# Minibinder mutants against a Bacteroidota arsenate reductase

The target is arsenate reductase from Bacteroidota, possibly a single domain of it.

Target sequence: MLEKLNEKVKVVNYITTPFNCKTLSDLIQLLNIKPIDLVRKNELVWKEKFKGKKLSDTEIIAAMVAHPKLIERPIVVKNDKAAIGRPIENVLKIL

Starting binder: GSEEVIGFIIKPNEKTPPYPFRLSYYRDENGKLRIIKITIIYGDEEIELELPPDLSEKEMEERIESYPEEIREAAKFLIELFRYVNSQ

Modelled complex:
Amino acid sequence: MLEKLNEKVKVVNYITTPFNCKTLSDLIQLLNIKPIDLVRKNELVWKEKFKGKKLSDTEIIAAMVAHPKLIERPIVVKNDKAAIGRPIENVLKIL
Amino acid sequence: GSEEVIGFIIKPNEKTPPYPFRLSYYRDENGKLRIIKITIIYGDEEIELELPPDLSEKEMEERIESYPEEIREAAKFLIELFRYVNSQ
């Protein structure tokens, strides 16, 4: 079925390819959050390289692209909606 | 009638992102969600998660360890989602 094939192509492009600034920005738009809200601020690389600096949204996105460990997880995507799965209740909002 | 949705659990790892999942659920007469099946798509395989109505902590850990290591965090999350949703 066309839907199954289309879903596989989406999965490969979205999950198996590292994020770039465009694809991460698109995800943040689906999440409807500020880029800083996607950052795992307890990660060592954040504390050492970025904490305490005045960063634009673009610079925050670039930081997460350069250091994927900074990106909060899990993220659930359904059609044109997305939710960070912490807390788990967020997922109910998009089902 | 039941619904089926494809979701994606994104782990932002450069090399081993989480695999997509298929969630089958329905809304009962009161509008509450009831999840009936969860399948993780792992390469060319579809791994159906075992979702018994009662899971002890030990039984859940044993089931998660029976799955390929790459999907264990996704499986744990989806089992927790099942328990949360169906307990509402």
């Amino acid at each position: 079925m066309l839907e199954k094939l289309n879903e596989k192509v989406k999965v490969v492009n979205y999950i198996t390819t590292p994020f770039n600034c465009k694809t991460l920005s698109d995800l943040i738009q689906l999440l409807n959050i500020k880029p800083i809200d996607l950052v795992r601020k307890n990660e060592l690389v954040w504390k050492e390289k970025f904490k305490g600096k005045k960063l634009s949204d673009t610079e925050i996105i670039a930081a997460m692209v350069a250091h994927p460990k900074l990106i909060e997880r899990p993220i659930v995507v359904k059609n044109d909606k997305a939710a960070i799965g912490r807390p788990i209740e967020n997922v109910l909002k998009i089902l | 009638g039941s619904e089926e949705v494809i979701g994606f659990i994104i782990k932002p790892n450069e090399k081993t992102p989480p695999y997509p999942f298929r969630l089958s659920y329905y809304r009962d007469e009161n509008g509450k969600l009831r999840i009936i099946k969860i399948t993780i798509i792992y390469g060319d395989e579809e791994i159906e998660l075992e979702l018994p109505p009662d899971l002890s902590e030990k039984e859940m850990e044993e089931r998660i360890e029976s799955y390929p290591e790459e999907i264990r965090e996704a499986a744990k999350f989806l089992i927790e989602l099942f328990r949360y949703v169906n307990s509402q």

All structures and changes in binding reported here were predicted, not measured.

## The binder's strands and helix 2

The first mutant combined I10A and P20L, and its predicted binding was about the same as that of the starting design, which remained the incumbent. In strand 1, binder I10 had rested against target I75 and shared a backbone hydrogen bond with it, whereas alanine only grazed the target. In strand 2, L20 reached target I15, where proline had made no steady contact. Binder F8 lost its backbone bond to target V77 and binder E73 gained a salt bridge to target R73, so gains and losses may have cancelled.

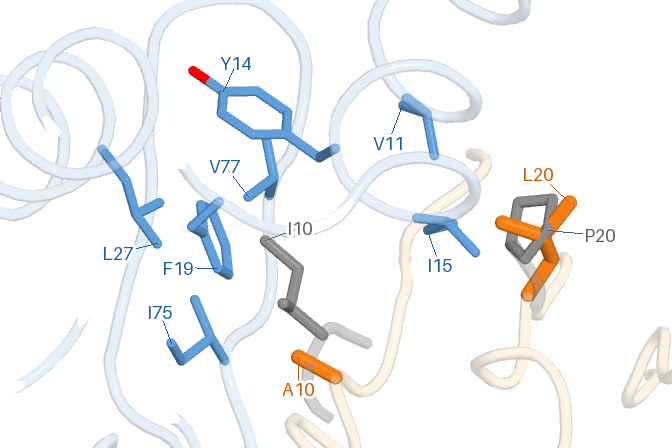
I10A and P20L near target I15, I75 and V77, with old side chains in gray, new ones in orange and target residues in blue. Only one of the repeated predictions is pictured each time, with dashes for its possible hydrogen bonds; a bond that most other predictions lack is treated as absent in the text.

L23Y with L33V also left predicted binding essentially unchanged. Both leucines, in strands 2 and 3, had touched target L95. Tyrosine kept that contact and the shorter valine gave it up, suggesting some latitude in how the binder covers this residue.

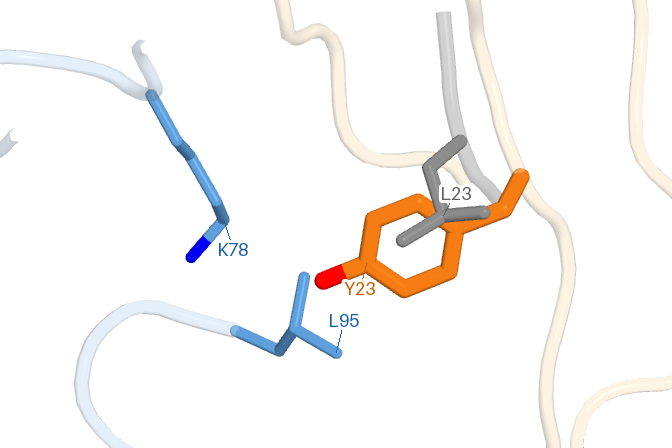
L23Y beside target K78 and L95.

Pairing E80W and Y84N in helix 2 made little difference to predicted binding. Tryptophan leaned on target I88, which glutamate had only brushed. Asparagine kept the tyrosine's contact with I88 but lost target E89 and L92, and binder V85 also left L92. Added bulk at one position may have offset its removal a turn away.

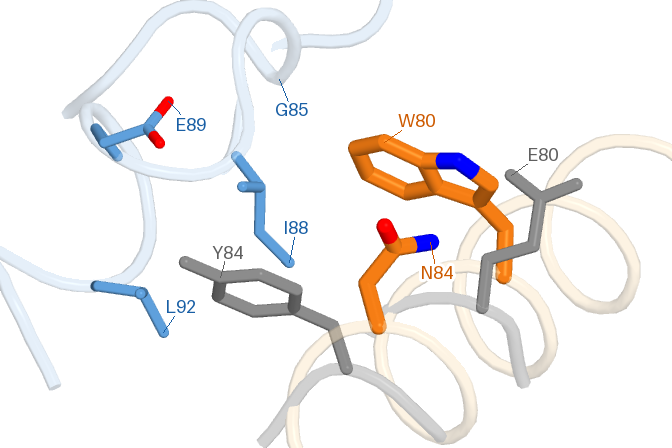
Y84N and E80W near target I88, E89 and L92.

With F8Y and R22E, predicted binding again held level. Binder Y8 preserved the backbone bond to target V77, exchanged target V11 for V12, and hydrogen-bonded to the backbone of target K8. Neither residue at binder position 22 touched the target steadily. The new hydrogen bond brought no evident net benefit.

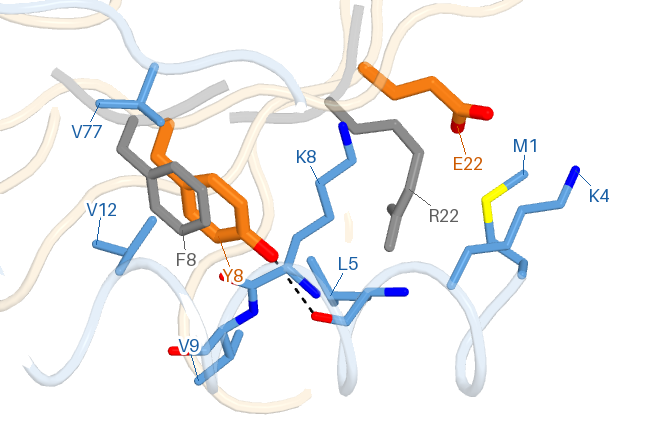
F8Y and R22E with target K8, V12 and V77.

## Strand 1 and the surrounding hydrophobic contacts

G7L and P17M together gave stronger predicted binding, and this mutant became the incumbent. In strand 1, glycine had scarcely reached target V77, while leucine lay against target V76 and K78. Binder loop position 17 had no steady contact before or after. The gain came although binder I10 lost its side-chain contact with target I75 and binder R27 its hydrogen bond to the backbone of target L95. Filling the space beside V76 is the likelier explanation, though neither mutation was tested alone.

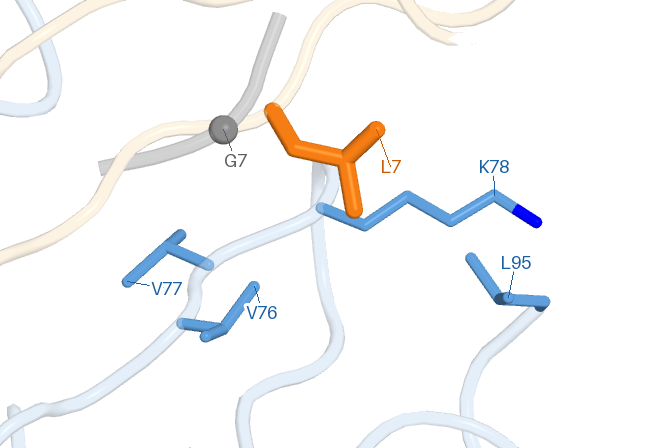
G7L among target V76, V77, K78 and L95.

Next came I10L with Y84F, for which predicted binding was much weaker. In the incumbent, binder I10 touched target I15 and paired with the backbone of I75, while binder Y84 covered target I88, E89 and L92. The mutant could not be placed reliably on the target, so there were no new contacts to explain the cost of these conservative substitutions.

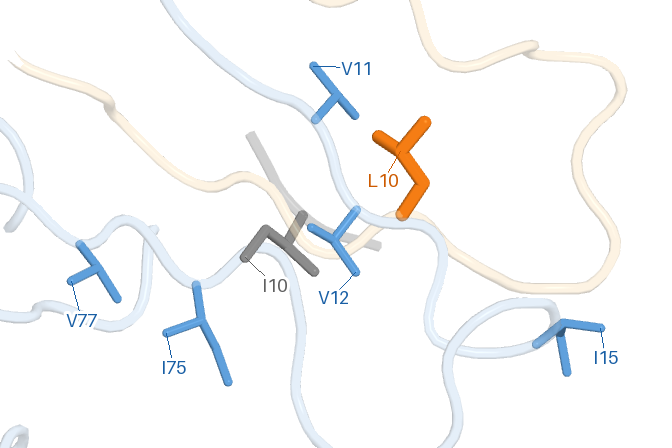
I10L near target V12, I15 and I75.

F21W plus L81M likewise made predicted binding far weaker. Binder F21, in strand 2, had just reached target V76, and binder L81, in helix 2, had sat against target I88 and V91. No dependable binding mode emerged. A larger ring or a longer, more flexible chain might fit this hydrophobic surface poorly, but their effects could not be separated.

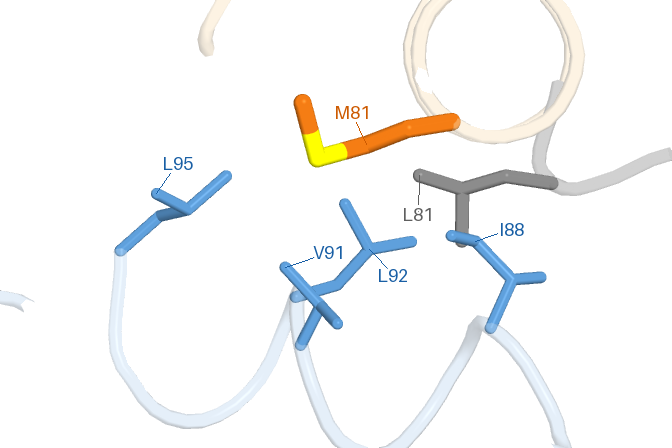
L81M near target I88, V91, L92 and L95.

Predicted binding for F8L with L33N was much weaker too, and the binder's placement was uncertain. In the incumbent, binder F8 lay against target K8, V9 and V12, and binder L33 against target L95. A polar asparagine would be an unfavorable partner for that leucine, although either mutation could have been responsible.

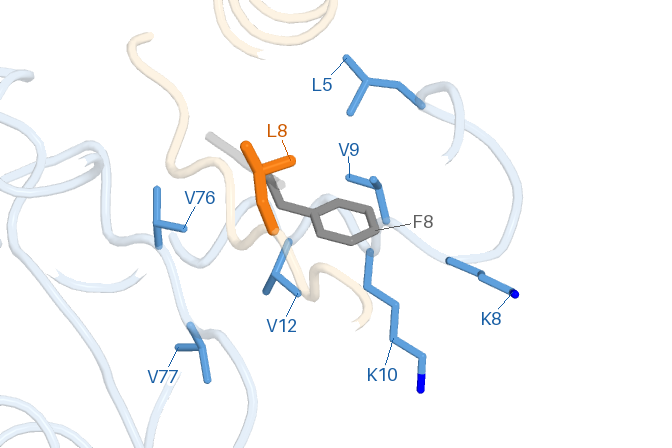
F8L with target K8, V9, V12 and V77.

The I9F and R27S mutant was predicted to bind far more weakly. In strand 1, isoleucine had lightly touched target P74, I75 and V76; phenylalanine settled against P74 alone, and the binder shifted. Serine in strand 2 lost the arginine's marginal contact with target L95, and binder I6 left target K8. The aromatic ring may have been too bulky for the strand's original seating.

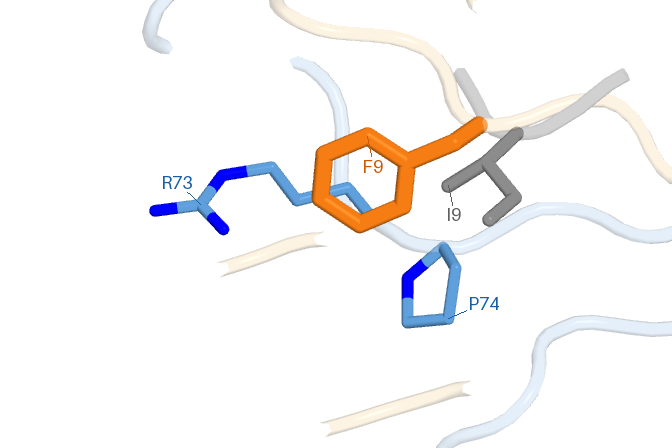
I9F near target R73 and P74, with the old binder laid onto the new pose.

## The loop after strand 1 and the neighboring strands

Combining K11R with Y84P produced much weaker predicted binding. In the binder's loop, lysine had skimmed target T17, whereas arginine pressed against target R73, bringing positive charges together. Proline gave up nearly all of the tyrosine's contacts, only brushing target E89. The binder moved, with its L23 leaving target L95 and its F77 leaving target P74. Charge repulsion and proline's tendency to disrupt helices were both plausible causes.

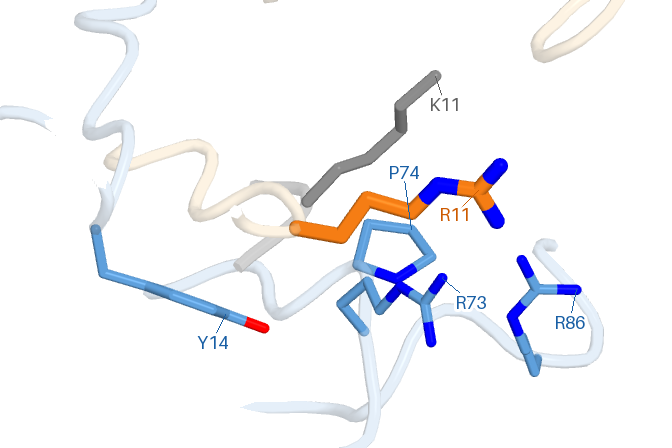
K11R beside target R73, P74 and R86.

E14F with R22L weakened predicted binding. Binder loop residue E14 had formed a backbone hydrogen bond to target T17, which disappeared with phenylalanine. Binder R22 had only grazed target M1, but leucine met target N6, E7 and K8. The binder had adopted a different orientation, so these contacts belonged to another, apparently less favorable, arrangement.

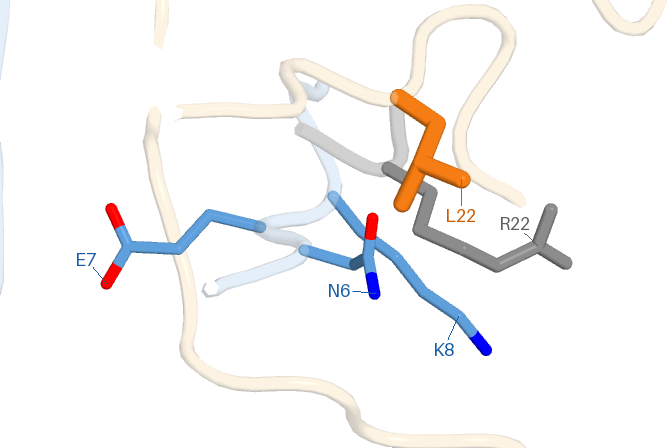
R22L near target N6, E7 and K8, with the old binder laid onto the new pose.

When F8L was paired with L23M, predicted binding was again far weaker. No trustworthy complex showed what became of the contacts of binder F8 with target K8, V9 and V12, or of binder L23 with target L95. Two similar results cast suspicion on leucine at position 8. They did not establish that the ring was needed, since each mutant also altered a partner of L95.

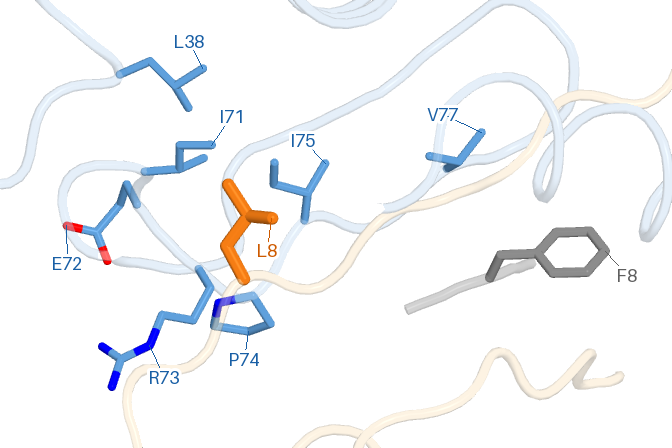
F8L with target I71, R73, I75 and V77, with the mutant laid onto the earlier design's pose.

F8D with K11I strengthened predicted binding and replaced the incumbent. Aspartate shed the ring's contacts but kept the backbone bond to target V77, showing that an aromatic residue was dispensable in this combination. Isoleucine lay against target R73 and P74, where lysine had offered only a faint touch on T17. Binder P12 gained a backbone hydrogen bond to target R73, and binder E80 a salt bridge to target R86. An uncharged side chain at position 11 may have let the loop settle beside the arginine, although the credit belongs to the pair.

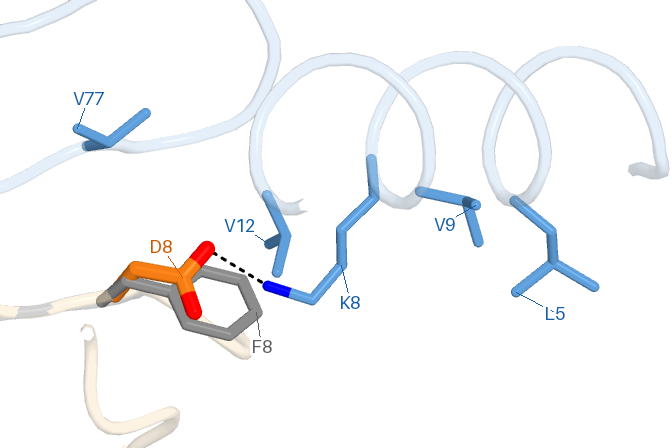
F8D near target K8, V9, V12 and V77.

Against this incumbent, I10L with T16G had weaker predicted binding. Leucine kept the contact and backbone bond with target I75 but traded target I15 for Y14 and V77. Glycine lost the backbone hydrogen bond from binder T16 to target T17. Binder P12 no longer rested on target R73, binder F77 left target V91, and the salt bridge to target R86 broke. Altered branching at position 10 or a more flexible loop could have unsettled these contacts.

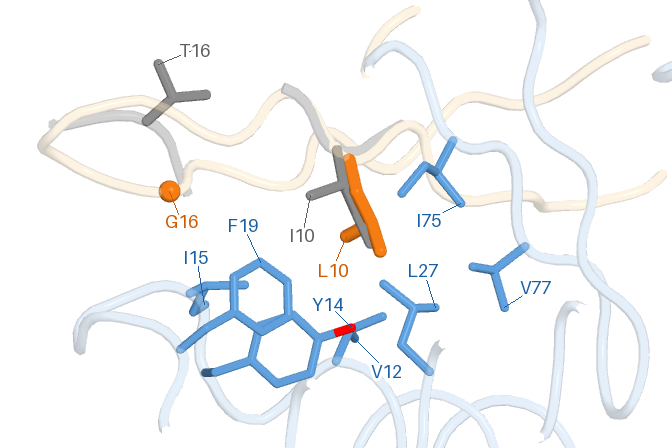
I10L and T16G among target Y14, I15, I75 and V77.

I10L with P18F left predicted binding much weaker. Binder L10 again held target I75 and lost I15. In the loop, proline had also touched I15, while phenylalanine spread across target Y14, F19, L27 and I75. The binder shifted and its P12 lost the hydrogen bond to target R73, so the added hydrophobic contact may have come at the expense of fit. Every mutant carrying I10L had lost ground, hinting that leucine suited this position poorly, though it was never isolated.

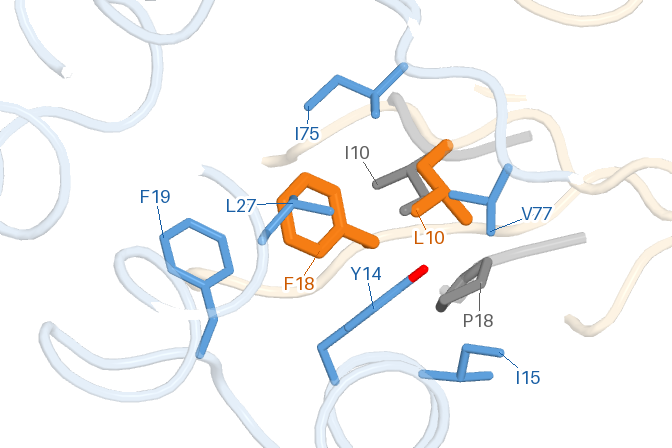
I10L and P18F near target Y14, I15, F19, L27 and I75.

## Helix 2 and the surface around target R73

Two mutations in helix 2, E73R and V85I, made predicted binding far weaker. Binder E73 had been at the edge of contact with target R73, and its replacement put a like charge close by. Isoleucine at binder position 85 touched target L92 just as valine had. Binder I10 gained target F19, but binder P12 lost its hydrogen bond to target R73. Repulsion between the arginines seemed the more likely cause.

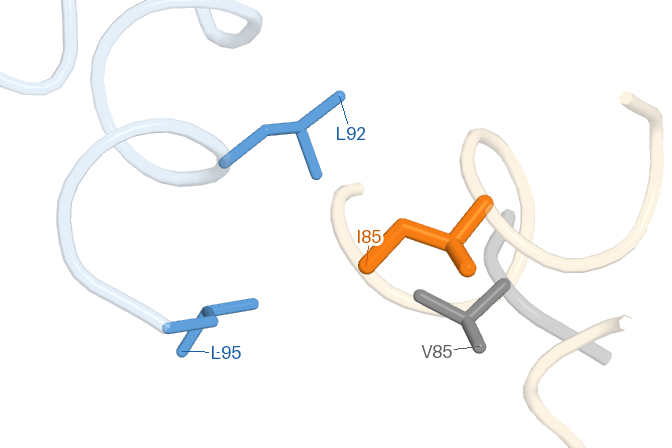
V85I beside target L92 and L95, with the old binder laid onto the new pose.

P18A with Y84R yielded comparable predicted binding, and the incumbent stayed. Alanine retained little of the proline's contact with target I15. Binder R84 kept the tyrosine's contact with target I88 and formed a salt bridge with target E89. Meanwhile, binder I10 lost I15 and binder E80 lost its bridge to target R86, perhaps cancelling any benefit.

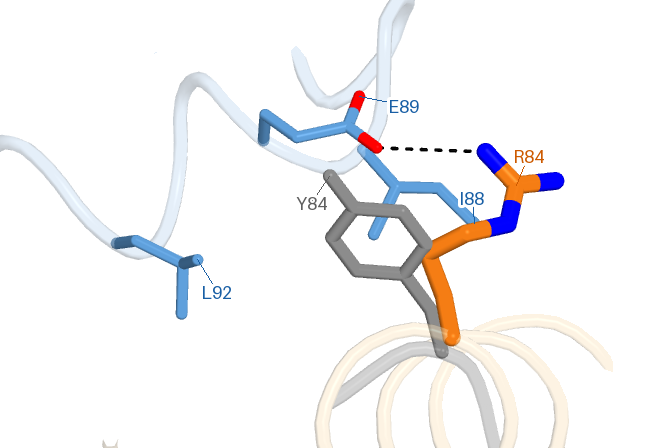
Y84R with target I88, E89 and L92.

For I9Y with E14Q, predicted binding was weaker. Binder Y9 touched target P74 as isoleucine had, while glutamine lost the glutamate's faint contact with target P18. Binder P12 gained target I75 but lost its hydrogen bond to R73, and the salt bridge to target R86 disappeared. As with phenylalanine, a ring at position 9 may have disturbed the strand's fit.

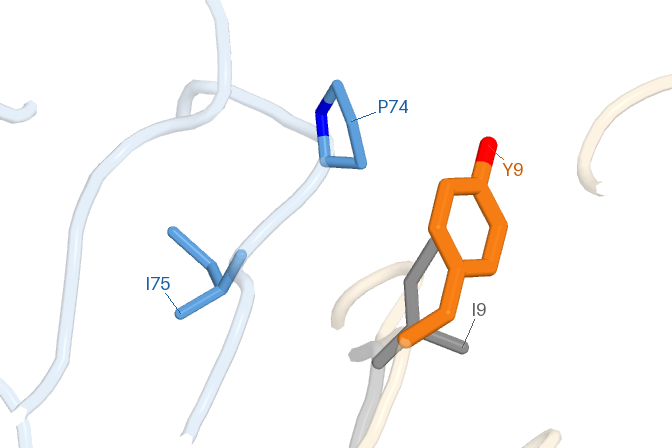
I9Y beside target P74 and I75.

## What the target favors

The best design carried G7L, F8D, K11I and P17M. Its predicted binding was much stronger than that of the starting binder, and its interface was modelled with confidence.

Final binder: GSEEVILDIIIPNEKTMPYPFRLSYYRDENGKLRIIKITIIYGDEEIELELPPDLSEKEMEERIESYPEEIREAAKFLIELFRYVNSQ

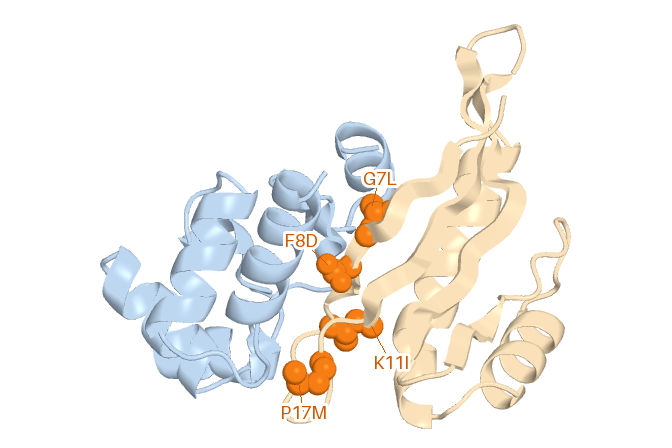
The final complex, with the target in pale blue, the binder in pale orange and side chains that differ from the start as orange spheres.

The predictions favor a binder strand paired with the target's, through backbone bonds from binder position 8 to target V77 and from position 10 to I75. Around that pairing, they favor aliphatic binder residues: L7 against target V76, K78 and L95, I9 against P74, I10 against I15 and I75, and I11 against R73 and P74. Binder position 8 accommodated phenylalanine, tyrosine or aspartate. In the loop, binder P12 and T16 supplied backbone hydrogen bonds to target R73 and T17.

The preferred helix face was largely hydrophobic, with binder F77 and L81 on target I88 and V91, V85 on L92, and an acidic E80 opposite R86. Binder position 84 accepted tyrosine, arginine or asparagine in the combinations tried. Binder F21 covered target V76, and L23 and L33 covered L95.

The predictions argue against positive charge near target R73, proline within helix 2, aromatic rings at binder position 9, leucine at 8 or 10, and bulky additions that displace the binder. Because every mutant carried paired mutations, each of these preferences remains an inference.